Client: What is the target, and where is its site?

Consultant: It is a DUF484 domain-containing protein from Betaproteobacteria, possibly just one domain of it. The site is a mostly helical surface of nonpolar side chains mixed with polar and charged ones.

Client: The target sequence is: MSAIDPKQAEQEELVAEWLRATPGFFERYANLLNEIRLKHPHGDRAVSLQERQMTLLRTQNQELNRRLSEMLHFGSRNDKTQQSLVAWLLRLMSANSKAEVESAVTSGLAEVFEVESAQLLSPNTAFGPWIDTPLCGSAKELAAASVDLLATQVSIDPAWQSMVAIGLPLGKSIGMAQSPAVLLLASKDESRFTADMGAFYLRQIAELTAAALDRIQAYEPSTS

Our starting design, a 64-residue minibinder, is: MSEDRVITNADLIEEIKELYERFKEEARYLGEEEYEEKTKEFVKLVKEAIKEQKESRERARRRR

Predicted complex (target, then binder):
């Protein structure tokens, strides 16, 4: 029988208030922290206040270390990818013609994405839907009409087991609407491109490629 | 008569390198969501630099 009567509850509140006001008390009485026993919430075993604090701190430290490890691992992988992407971007900015841009796109992006093929397809109004919703997936899952549309500009290799095609909105930066081009990536690995894999980086690449193409259109170098 | 100079490819490349160094510093130790947001910001700044070069070339063409 351990019900707390009202007088005991009042006294306990006064003690708690005094302890809050007396921060040095446990520094002077450190041994008392080791002597105080608490019941375990789910058992009868008593534990010290210091043991309970140590368990809490250990759990928090383990969680912090786990999160730190995840951040360091993620950052290391992304640094390599970003380094490759920026190297490609600098090569792209050195290009002064449509042909040079196309070469930088095809040779550079195959390397960055480690895929068998990267191609830049000529503008066609039918590519508009792929600006916001890229065609992406295994060859077995792609709609035949979409593959047929790609086939009008590129020979589809039967060895390609997955593909992505993302629309490139051209002319937006010069205020002249144009038919979109397409960036096509293809792989022999059926699992390489899934419907939702890699879309973030693909959109960034598409935006940069479109800007580079628009840049070339705005400049006519004087050459003989 | 303030800014008549054409921004060269070399000027653009140097600006992109500076933007990338700032990106690396700001993105250090970020989680995935914050890293992607910083990447979007980097790409936006690169696109703005490309646009500024195009405008400088257009101004030079009009003087001819």

Consultant: It meets the site mainly through two helices. All structures and changes in binding here are computed, and none is confirmed by measurement.

Client: The first round mutates the binder with R57F. What does that arginine do?

Consultant: It sits on helix 2, against target Y219 and near the like charge of target R215. Predicted binding is greatly reduced, and the model finds no reliable placement for the variant. Removing a repulsion might be expected to help, so the contacts leave this unexplained.

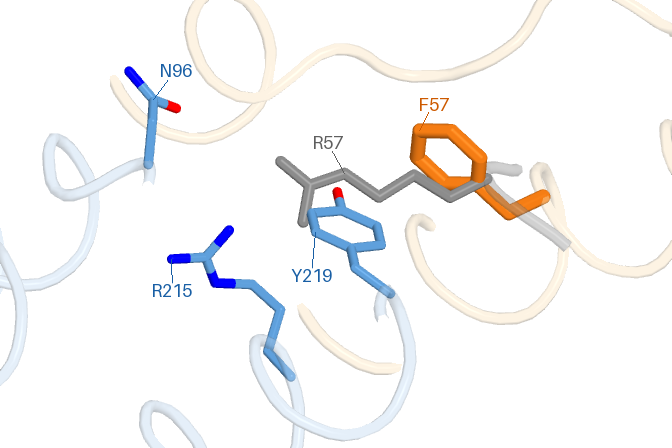
R57F near target N96, R215 and Y219, with the old side chain gray, the new one orange and target residues blue. Throughout, dashed lines are the polar contacts of just the one model drawn; the text goes by what most predictions agree on, which may be fewer bonds.

Client: What about K47L with R64Q?

Consultant: K47, on helix 2, forms a salt bridge with target E207, while R64, at the tail, has no lasting contact. Predicted binding is improved, making this the current lead. L47 rests against target E207 and L208, Q64 stays free, and binder I13 picks up target S94. Nonpolar contact may be worth more here than an exposed salt bridge, though the two mutations are not separated.

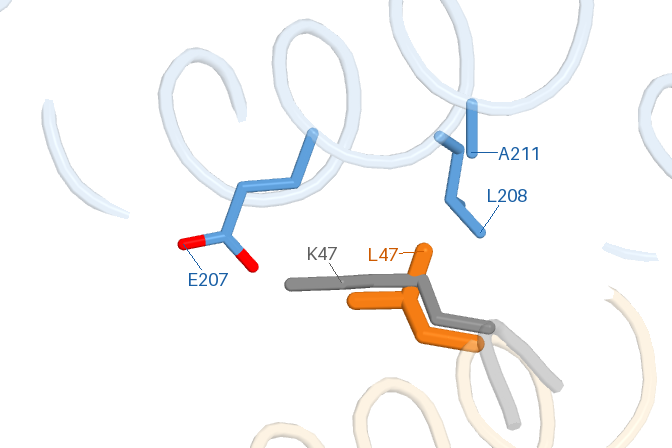
K47L beside target E207, L208 and A211.

Client: Next come E32R, E36Q and V46L.

Consultant: Loop residue E32 lies against target F74. On helix 2, E36 meets target F200, and V46 meets target L89 and L208. This variant is far less likely to bind, by the model, and its position is uncertain. Leucine may crowd the valine's space, but the charge changes could also be responsible.

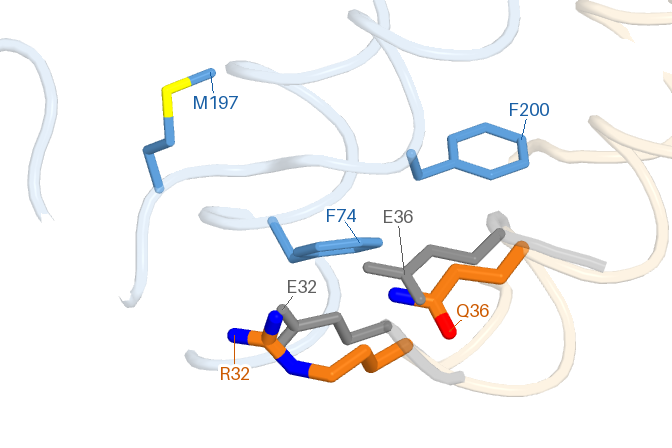
E32R and E36Q with target F74, M197 and F200.

Client: And I16E, Y20N and Y35S together?

Consultant: On helix 1, I16 covers target L89, L90 and M93, and Y20 covers target V86. Y35, on helix 2, touches target F74 and N78 and hydrogen-bonds to the N78 backbone. Predicted binding is sharply reduced, with no dependable arrangement of the complex. Putting a charge against nonpolar residues while removing two rings probably strips away much of the packing.

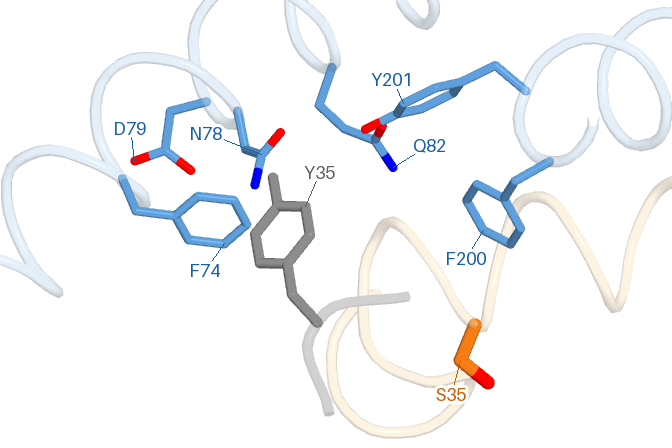
Y35S, laid onto the earlier design's pose, with target F74, N78, D79, Q82, F200 and Y201.

Client: How do E15L and Y29F fare?

Consultant: E15, on helix 1, has no regular partner, and Y29, in the loop, leans on target L72. Predicted binding is essentially unchanged, so the current lead stays. L15 finds no partner either, and F29 only grazes target M71. Binder F42 gains target L89, while binder I13 and R57 lose target S94 and Y219. Both mutated positions seem peripheral.

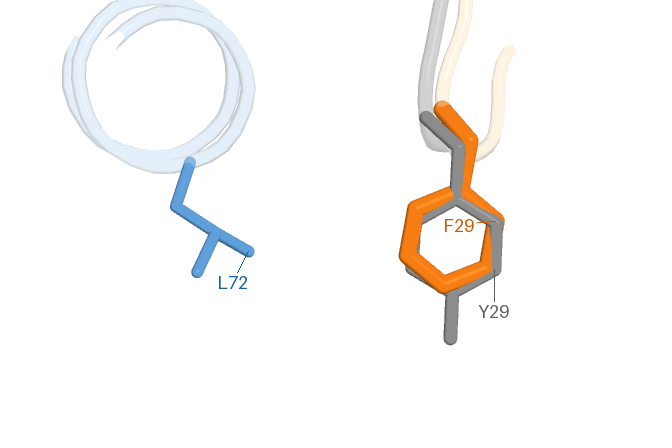
Y29F near target L72.

Client: What happens with V46G, R57L and R61W?

Consultant: All are on helix 2. V46 contacts target L89 and L208, R57 lies by target R215 and Y219, and R61 hydrogen-bonds to the backbone of target A218. The model makes this variant much less likely to bind and cannot place it reliably. Glycine could leave a cavity and loosen the helix, and the R61 bond is presumably lost, but the blame cannot be divided.

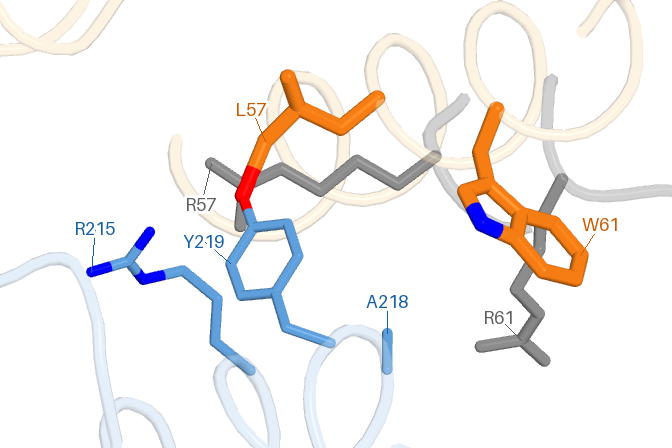
R57L and R61W with target R215, A218 and Y219.

Client: Now N9L and I16M, both on helix 1.

Consultant: N9 hydrogen-bonds to target N96, R215 and the M93 backbone, while I16 sits on target L89, L90 and M93. Predicted binding is heavily reduced, and no trustworthy complex emerges. Leucine's side chain cannot make those hydrogen bonds, and flexible methionine may fit less snugly than isoleucine.

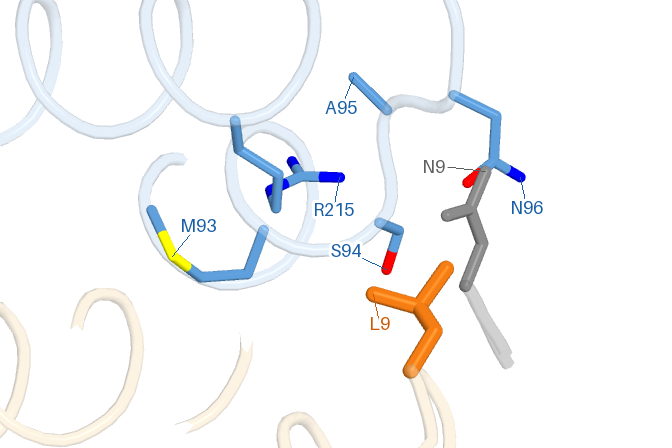
N9L among target M93, S94, A95, N96 and R215.

Client: What does T39F do alone?

Consultant: T39, on helix 2, touches target F200. With this mutation predicted binding is improved, and the variant becomes the current lead. F39 reaches target L85, Y201 and Q204 as well as F200. The ring appears to fill a largely nonpolar hollow that threonine is too small to span.

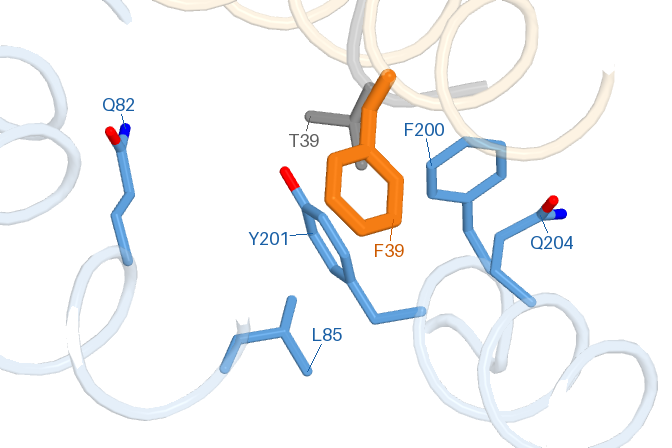
T39F with target Q82, L85, F200, Y201 and Q204.

Client: Then F39L with R57K?

Consultant: F39 occupies that hollow, and R57 still lies against target Y219, near R215. The result is much less likely to bind, by the model. L39 keeps target F200 and Y201 but loses L85 and Q204. K57 loses target Y219 while retaining the repulsion, and helix 1 gives up contacts with target M93 and S94. Both shorter side chains probably pack less fully.

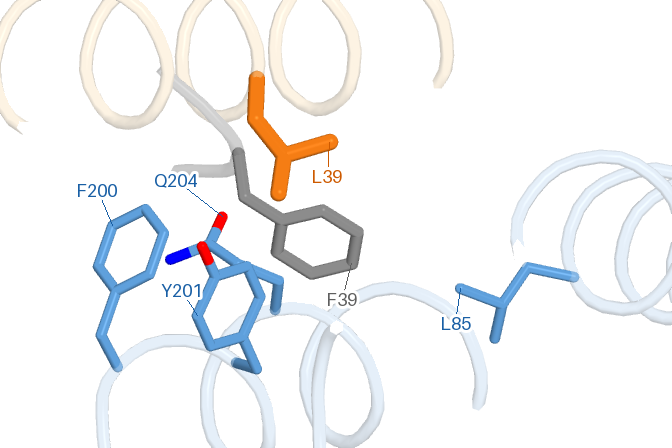
F39L with target L85, F200, Y201 and Q204.

Client: How about Y35Q, F39V and L47V?

Consultant: Y35 now rests on and hydrogen-bonds to target Q82, F39 fills its hollow, and L47 meets target E207 and L208. Predicted binding is reduced by a wide margin. Q35 only brushes target N78 and Q82, V39 reaches just F200 and Y201, and V47 shifts to A211. Binder K51 gains target S173, and binder I13 loses target S94. Shrinking these side chains together likely leaves helix 2 poorly seated.

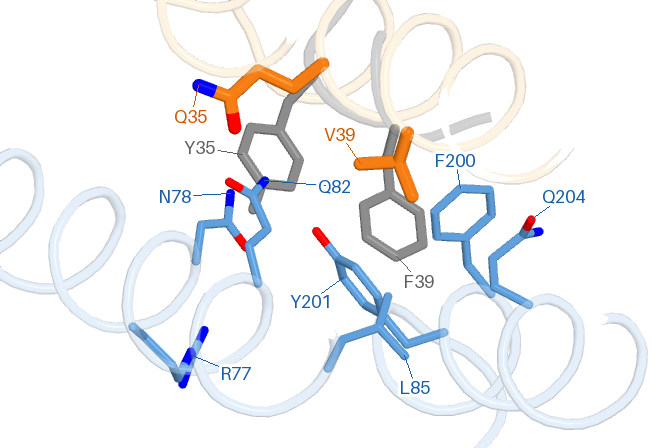
F39V and Y35Q with target R77, N78, Q82, L85, F200, Y201 and Q204.

Client: Next are F42I and Q53M, on helix 2.

Consultant: F42 makes slight contact with target L89, and Q53 hydrogen-bonds to target R215. Predicted binding is strongly reduced, leaving the binder's position unresolved. Methionine is a poor substitute for an amide as an arginine's partner, and F42 might also support the binder's own fold.

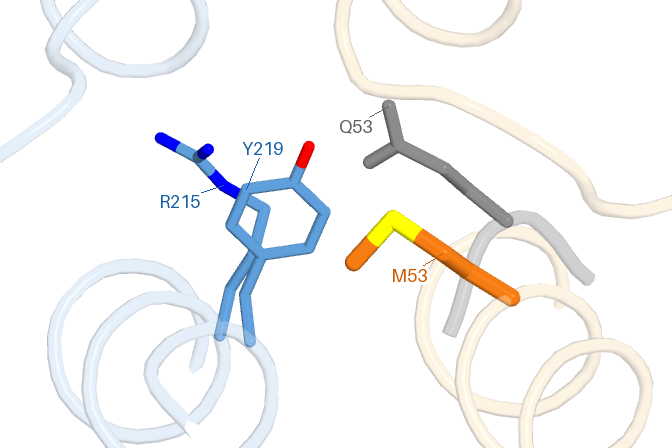
Q53M near target R215 and Y219.

Client: And L30M with K54S?

Consultant: L30, in the loop, skims target F74, and K54, on helix 2, lies against target I174. Predicted binding is about unchanged, and the current lead is kept. M30 has no stable contact, and S54 lightly touches target R215. Neither original side chain seems to contribute much.

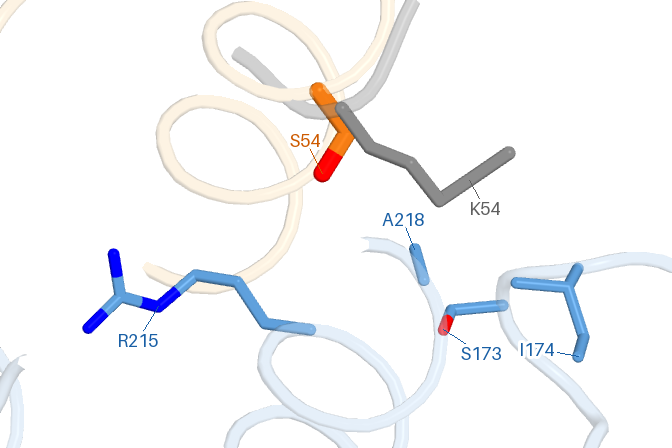
K54S with target S173, I174, R215 and A218.

Client: What about Q53A by itself?

Consultant: Q53 is the hydrogen-bond partner of target R215. By the model, the variant is far less likely to bind. A53 makes no lasting contact, and binder N9 loses its bond to the backbone of target M93. With only one mutation, this points to the glutamine itself, which probably helps hold R215 where both binder helices meet it.

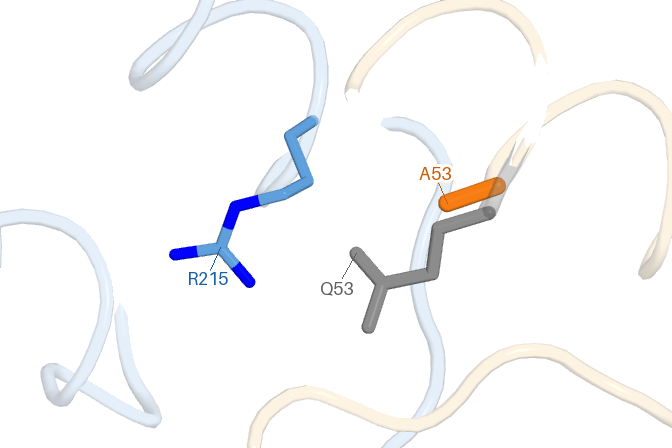
Q53A beside target R215.

Client: Now E32G, I50V and R57W.

Consultant: E32 just grazes target R77. I50, on helix 2, contacts target M93 and R215, and R57 sits by target R215 and Y219. Predicted binding is improved, so this becomes the current lead. G32 has no steady contact, V50 keeps the same partners, and W57 lies across target R215, A218 and Y219. The backbone of binder A27 and R28 now hydrogen-bonds to target R77. Against that, helix 1 sheds some contacts with target M93 and S94, and binder E36 approaches the like charge of target E70.

Tryptophan may offer R215 a broad aromatic face, and glycine may let the loop settle. Neither is isolated, and since phenylalanine alone fares badly at 57, a ring is not sufficient.

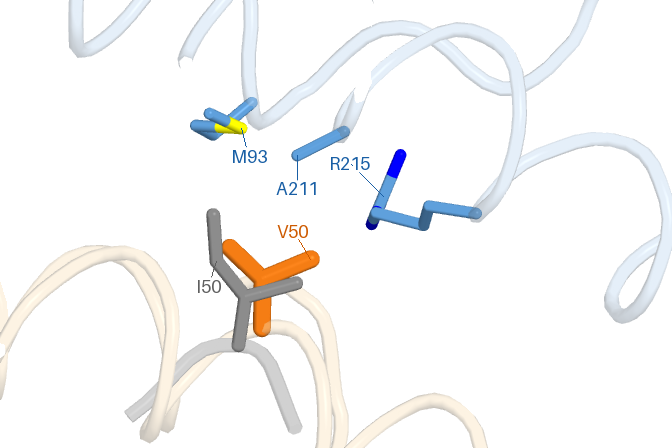
I50V with target M93, A211 and R215.

Client: What follows from F39I, L47K and W57R?

Consultant: F39 touches target L85, Y201 and Q204, L47 touches target E207 and L208, and W57 covers target R215, A218 and Y219. Here predicted binding is reduced. I39 meets only target F200 and Y201, K47 regains the E207 salt bridge, and R57 again faces the charge of R215. Binder E36 also loses target Y201. The salt bridge apparently does not repay the lost packing.

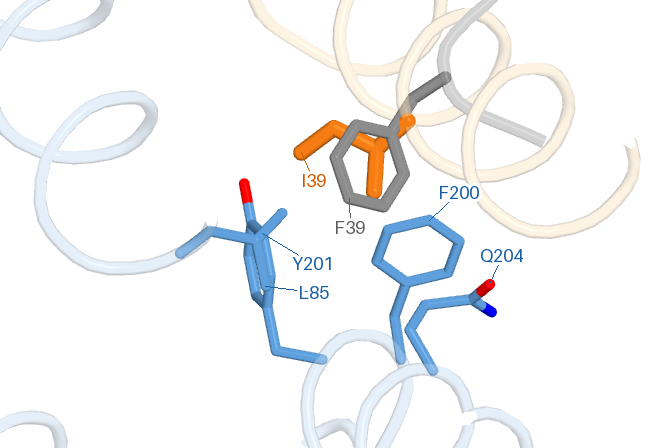
F39I with target L85, F200, Y201 and Q204.

Client: And F39T, V46I and K54A?

Consultant: F39 is in its hollow, V46 rests on target L89 and L208, and K54 now meets target A218. This combination is much less likely to bind, by the model. T39 touches only target F200, I46 keeps its partners, and A54 skims target I174 and A218. Binder A27, R28 and L30 lose their backbone bonds to target R77, although A27 bonds to target N78, and binder Y20 and F23 gain target Q82. Emptying the hollow is a plausible cause, but the other mutations may share in it.

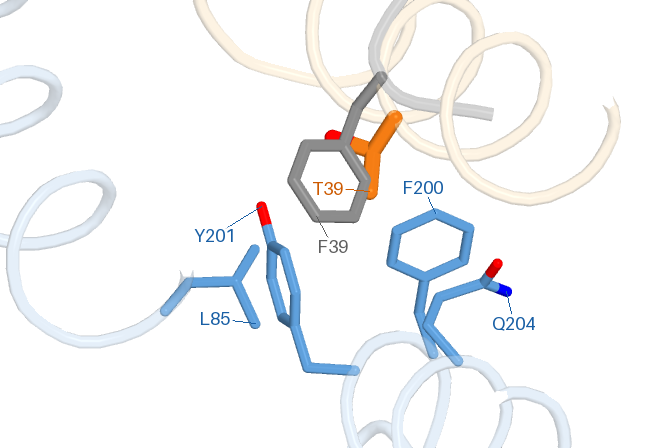
F39T with target L85, F200, Y201 and Q204.

Client: Which design is best overall?

Consultant: The one carrying E32G, T39F, K47L, I50V, R57W and R64Q. Its predicted binding is greatly improved over the start, and its interface is modelled with confidence.

Its sequence is: MSEDRVITNADLIEEIKELYERFKEEARYLGGEEYEEKFKEFVKLVLEAVKEQKESWERARRRQ

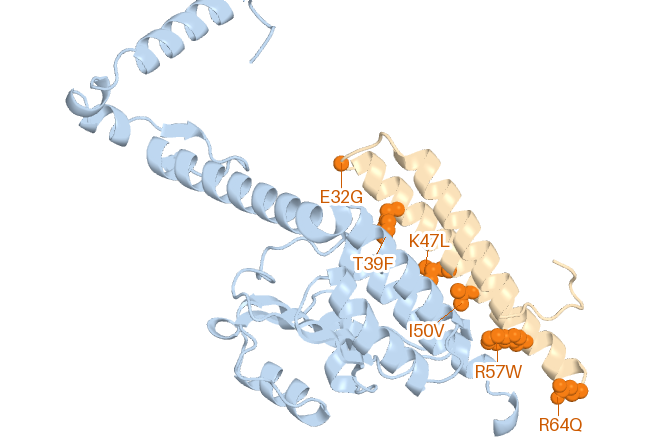
The final complex, with the target pale blue, the binder pale orange and side chains that differ from the start as orange spheres.

Client: So what does this target want from a binder?

Consultant: The predictions favor a nonpolar contact surface with well-placed hydrogen bonds. The clearest evidence, from single mutations, supports phenylalanine at binder position 39, against target L85, Y201 and Q204, and glutamine at 53, paired with target R215.

Combined mutations give weaker support for the other binder positions. They favor I16 and Y20 over the target's V86, L89, L90 and M93, valine at 46 against target L89 and L208, leucine at 47 beside target L208, and tryptophan at 57 over target R215 and Y219. Polar partners include N9 for target N96 and R215, Y35 for target Q82, and the backbone around the loop for target R77. Binder positions 15, 29, 30 and 54 look more tolerant.

The predictions argue against smaller side chains at 39, removing the amides at 9 and 53, resizing 46, putting charge at 16, and assuming that any ring will serve at 57.